# Fitting a minibinder to a Zhongshania helix and its neighboring loops

A tyrosine sits in a loop just beyond a long, leucine-rich helix of the target, a helix-hairpin-helix DNA-binding motif class 1 domain-containing protein from Zhongshania. An 87-residue, three-helix minibinder lies along that helix and reaches past the tyrosine to a pair of glutamates. All structures and binding effects here are computed, not measured.

Target sequence: MKTILRRLSATRILLALVLSLGFLSPSYALDVNTATAEELQTLKRVGPKRAAAIIRYREENGSINSAEELMKVPSIGRSVIAANGDELTFSTNKSKPADE

Starting binder: SDEERDKKILKKAIKLIKKIAKLFKGAKTRKQLIRALKKIIKKAKNFIKYLESQIKNHGGTVRAKLLLLAHKRTLKLAKDELKEAKQ

Each variant is compared with the baseline, the best design up to that point.

## Around the end of the target's long helix

R5Y replaces an arginine in the binder's first helix that has no stable contact with the target. Predicted binding stays level. The tyrosine finds no lasting partner either, which probably explains the indifference, and Arg5 stays.

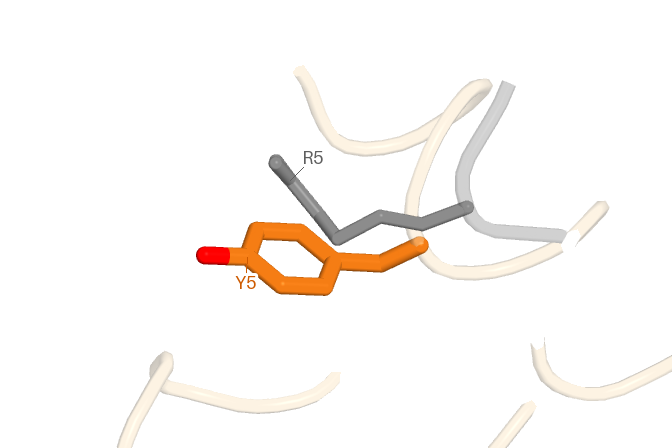
R5Y, with the old side chain gray and the new one orange; target residues, blue in close-ups, are too distant to appear here. Each close-up shows one of several predicted models, with close polar atoms joined by dashes; the text counts only contacts that most of the models share.

L67K changes a third-helix leucine that rests against target Ser20 and Leu24. This mutation is predicted to strongly disfavor binding. No reliable bound arrangement emerges, so there are no new contacts to inspect, but burying a charge against a largely nonpolar surface is a likely cost. Leu67 stays.

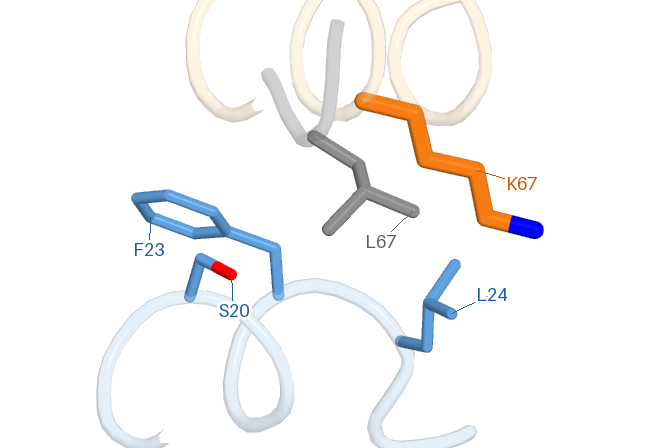
L67K, superimposed on the earlier design's pose, with target Ser20, Phe23 and Leu24.

D6E lengthens a first-helix aspartate that also touches target Leu24. The D6E form is predicted to grip the target more tightly and becomes the baseline. Glutamate touches the same leucine, so the contacts do not explain the gain. Its greater tendency to form helices may contribute.

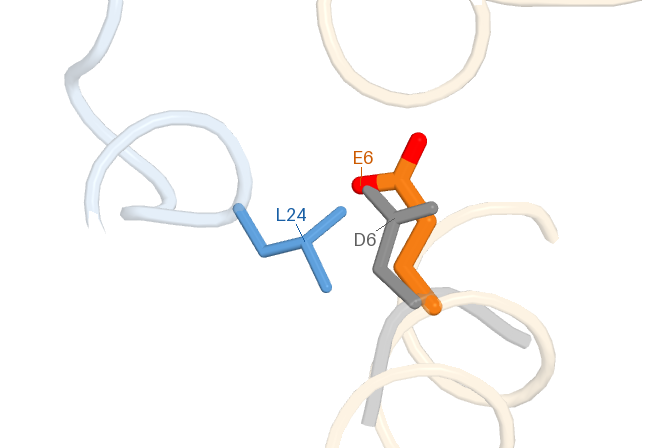
D6E beside target Leu24.

## The ends of the binder's third helix

T61S and L77Q come together. Binder Thr61, in a loop, grazes target Glu87, while Leu77 in the third helix leans on target Arg12 and Ile13. The pair underperforms the baseline in predicted binding and is dropped. Ser61 still grazes Glu87, and Gln77 keeps Ile13 but loses Arg12. Reduced nonpolar packing is a plausible cause, though neither mutation is tested alone.

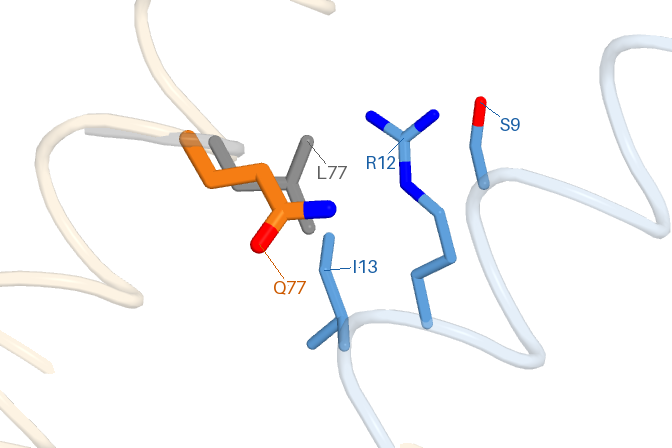
L77Q with target Ser9, Arg12 and Ile13.

E81K reverses the charge of a third-helix glutamate that touches and hydrogen-bonds to target Ser9. Checked in silico, it looks like a downgrade and is set aside. Lysine keeps both interactions, so the trouble may be its positive charge near target Arg12, which forms a salt bridge with Glu81 in the starting model.

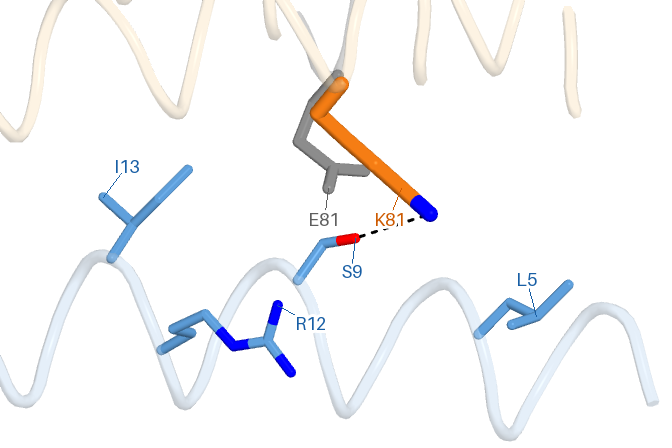
E81K with target Leu5, Ser9, Arg12 and Ile13.

E81A trims that same partner of target Ser9 to a methyl group. Versus the baseline, it is predicted to bind about equally well. Alanine only brushes Ser9, and binder Leu77 loses contact with target Ile13. The hydrogen bond thus seems dispensable, suggesting that lysine's penalty comes from what it adds. Glu81 stays.

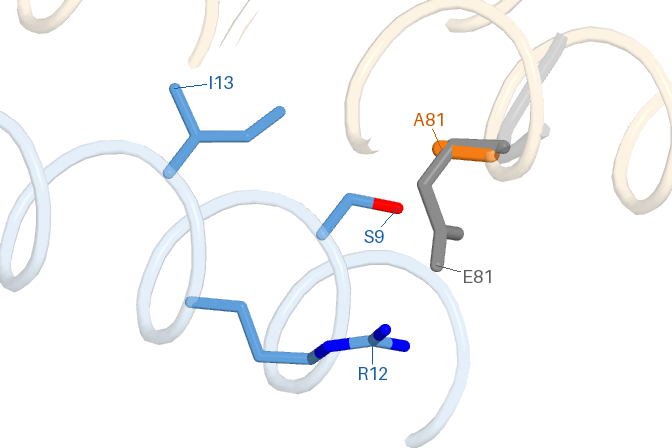
E81A with target Ser9, Arg12 and Ile13.

G60P alters the loop leading into the third helix, where glycine makes no consistent target contact. Predicted binding drops. Proline picks up only a glancing contact with target Lys44, and its ring may forbid a backbone shape that glycine allows. Gly60 is kept.

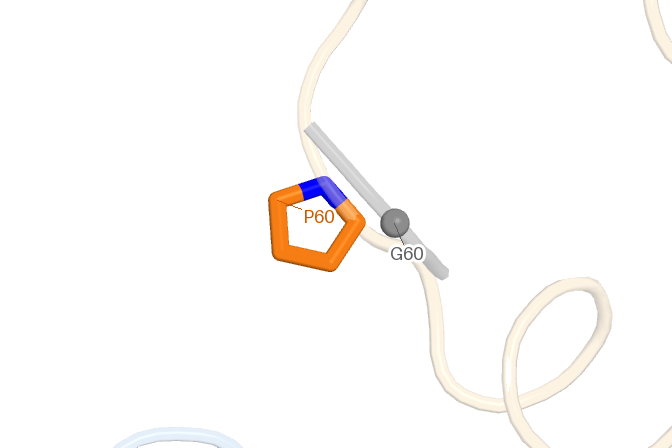
G60P, with no target residue near enough to draw.

## The second helix and target Arg6

L33F puts an aromatic ring in place of a second-helix leucine lying against target Arg6. The mutation is predicted to favor binding and joins the baseline. Phenylalanine has the same partner, but its flat face may suit arginine's long chain and planar, charged tip better.

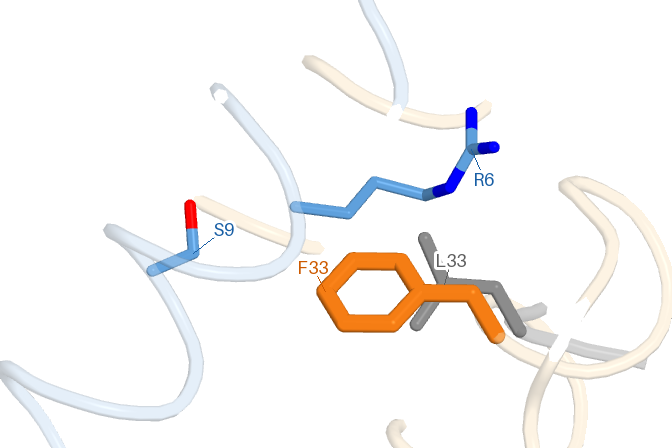
L33F with target Arg6 and Ser9.

F33Y adds a hydroxyl to the ring resting on target Arg6. This form is expected to grip about as tightly as the baseline. Tyrosine keeps the packing and adds a hydrogen bond to the Arg6 backbone. Meanwhile, binder Leu77 loses target Ile13, and binder Glu81 loses its salt bridge to target Arg12. These changes may cancel, and Phe33 stays.

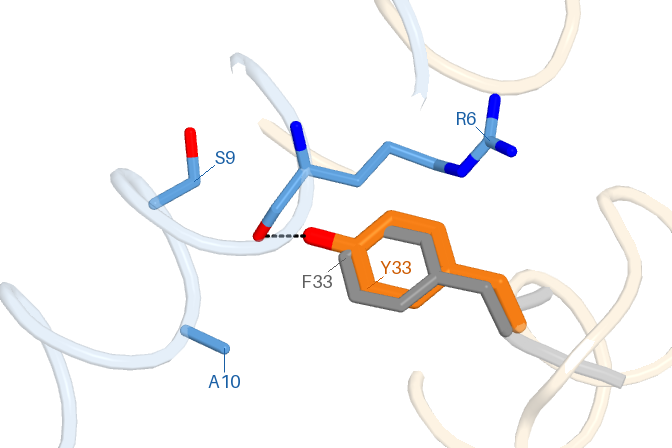
F33Y with target Arg6, Ser9 and Ala10.

R30K swaps a second-helix arginine that only skims target Arg6. It matches the baseline in predicted binding and is not carried forward. Lysine keeps the charge and the marginal contact, so the target probably sees little difference.

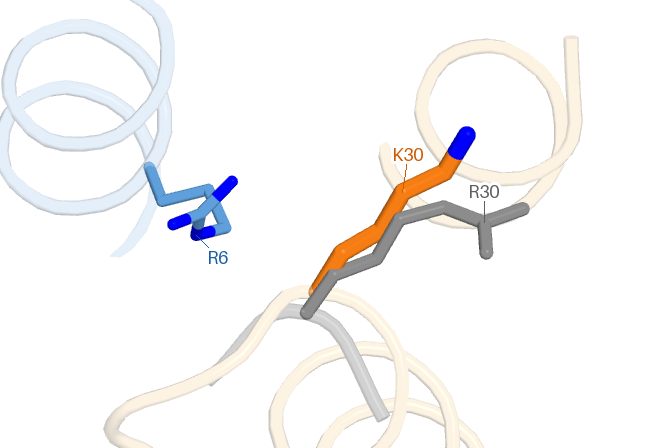
R30K beside target Arg6.

F33Q and L66F change two regions at once. Binder Phe33 covers target Arg6, while Leu66 in the third helix nestles among target Phe23, Tyr28, Glu39 and Thr42. In silico, the pair looks like a large downgrade and is dropped. The complex cannot be modelled with confidence. Losing a ring at 33, crowding at 66, or both could be responsible.

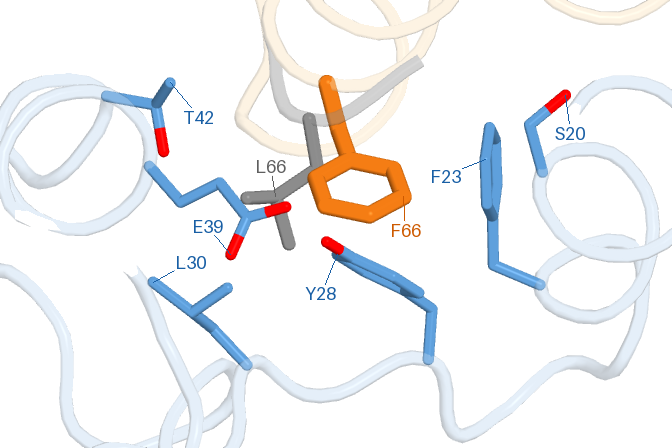
L66F, one of the paired mutations, with target Ser20, Phe23, Tyr28, Leu30, Glu39 and Thr42.

## The surface around target Tyr28

A64V enlarges a third-helix alanine in faint contact with target Leu24. Versus the baseline, it is predicted to bind better, and it is adopted. Valine's own contact remains faint, but neighboring binder Lys65 gains a hydrogen bond to the backbone of target Thr42. The benefit may be indirect, through a small shift in how the helix sits.

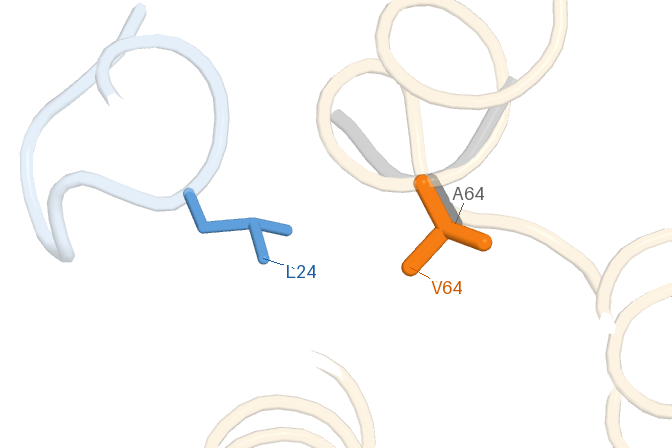
A64V beside target Leu24.

V62R replaces a valine at the start of the third helix that touches target Leu43 and Glu87 and makes a backbone hydrogen bond to the latter. Predicted binding drops sharply. Arginine contacts target Thr42, forms a salt bridge with Glu87 and hydrogen-bonds to the backbone of target Tyr28. However, the Leu43 contact disappears, binder Arg63 loses Tyr28, and binder Lys65 loses its bond to Thr42. The new polar interactions apparently cannot repay the disturbed fit, so Val62 stays.

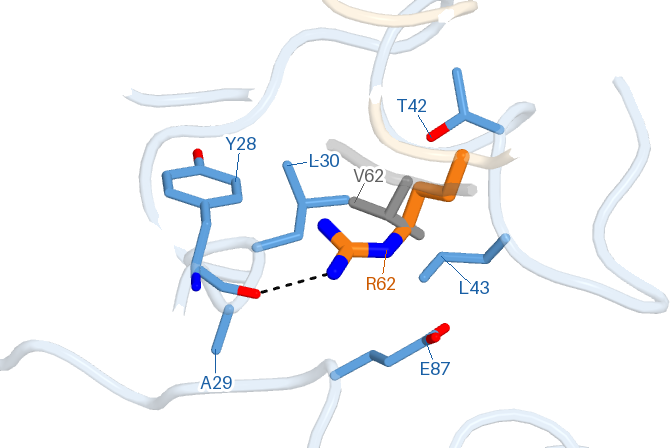
V62R with target Tyr28, Ala29, Leu30, Thr42, Leu43 and Glu87.

L66F now comes alone, replacing the leucine in a pocket formed by target Phe23, Tyr28, Leu30, Glu39 and Thr42. This form is predicted to grip far less tightly and is discarded. Phenylalanine keeps all those neighbors, and binder Val62 even gains target Leu30, so the contacts do not explain the loss. A broad, rigid ring may fit poorly here. That could also account for the earlier pair's result, leaving the effect of F33Q unknown.

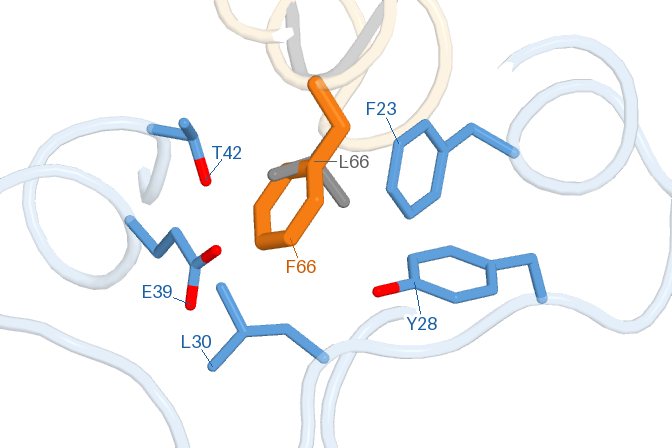
L66F with target Phe23, Tyr28, Leu30, Glu39 and Thr42.

R63I exchanges a third-helix arginine that lies across target Phe23, Leu24 and Tyr28. The mutation is predicted to strongly disfavor binding, and no dependable docked structure results. Short, branched isoleucine may lack the reach or the charge this position needs, despite its nonpolar neighbors. Arg63 stays.

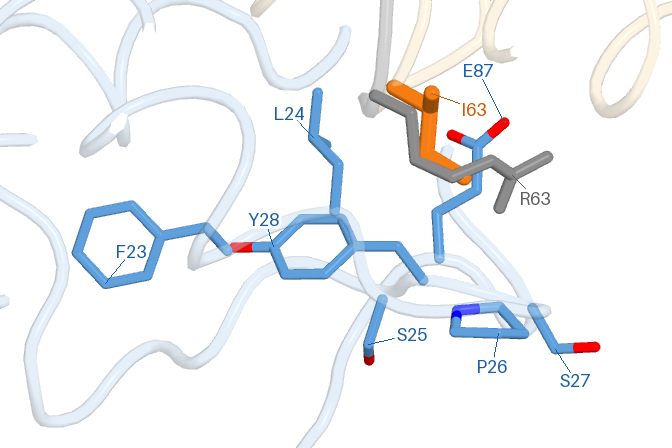
R63I with target Phe23, Leu24, Ser25, Pro26, Ser27, Tyr28 and Glu87.

I20M and L66M introduce two methionines. Binder Ile20, in the first helix, touches target Leu14, and Leu66 occupies the pocket beside target Tyr28. The pair outperforms the baseline in predicted binding and is kept. Met20 contacts target Leu17 instead, while Met66 retains all of leucine's partners. Binder Val62 also gains target Tyr28, and binder Thr74 picks up target Ile13. Flexible side chains may let the surfaces settle together, but neither mutation can be credited alone.

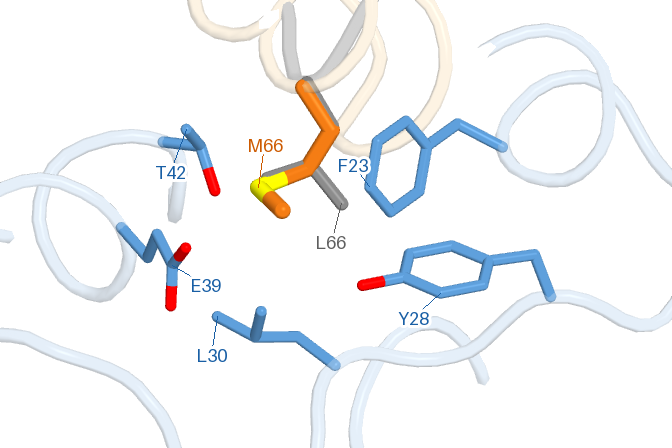
L66M with target Phe23, Tyr28, Leu30, Glu39 and Thr42.

## The whole interface

The best design overall carries D6E, I20M, L33F, A64V and L66M. It is predicted to bind far better than the start, with a confidently modelled interface.

Final binder: SDEEREKKILKKAIKLIKKMAKLFKGAKTRKQFIRALKKIIKKAKNFIKYLESQIKNHGGTVRVKMLLLAHKRTLKLAKDELKEAKQ

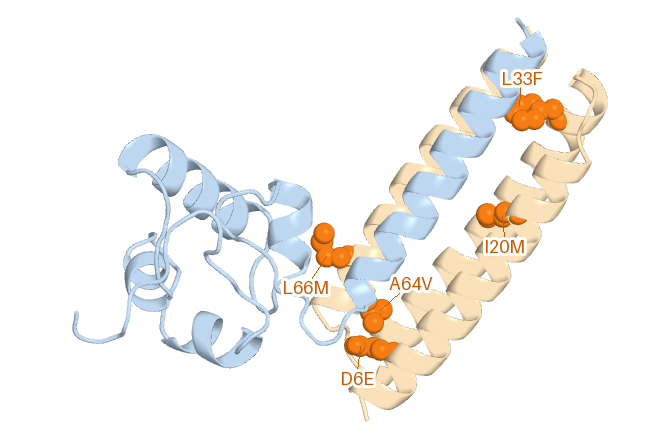
The final complex, with the target pale blue, the binder pale orange and side chains that differ from the start as orange spheres.

The predictions favor a nonpolar face along the target's long helix. Binder Leu10, Ile14, Ile17, Met20, Ala21 and Phe24 supply it from the first helix, joined by Leu67 and Leu77 from the third. Around target Tyr28, they favor compact valine at binder position 62, long arginine at 63, and a nonaromatic hydrophobic residue such as methionine or leucine at 66. An aromatic ring at 33 suits target Arg6, while glutamate at 6 and valine at 64 help for less obvious reasons.

Complementary charges border this core in the final model: binder Arg63 pairs with target Glu87, binder Arg73 with target Glu38 and Glu39, and binder Glu81 with target Arg12, although alanine at 81 fares about as well. In the binder, the predictions argue against proline at 60 and lysine at 81, and most strongly against arginine at 62, isoleucine at 63, phenylalanine at 66 and lysine at 67.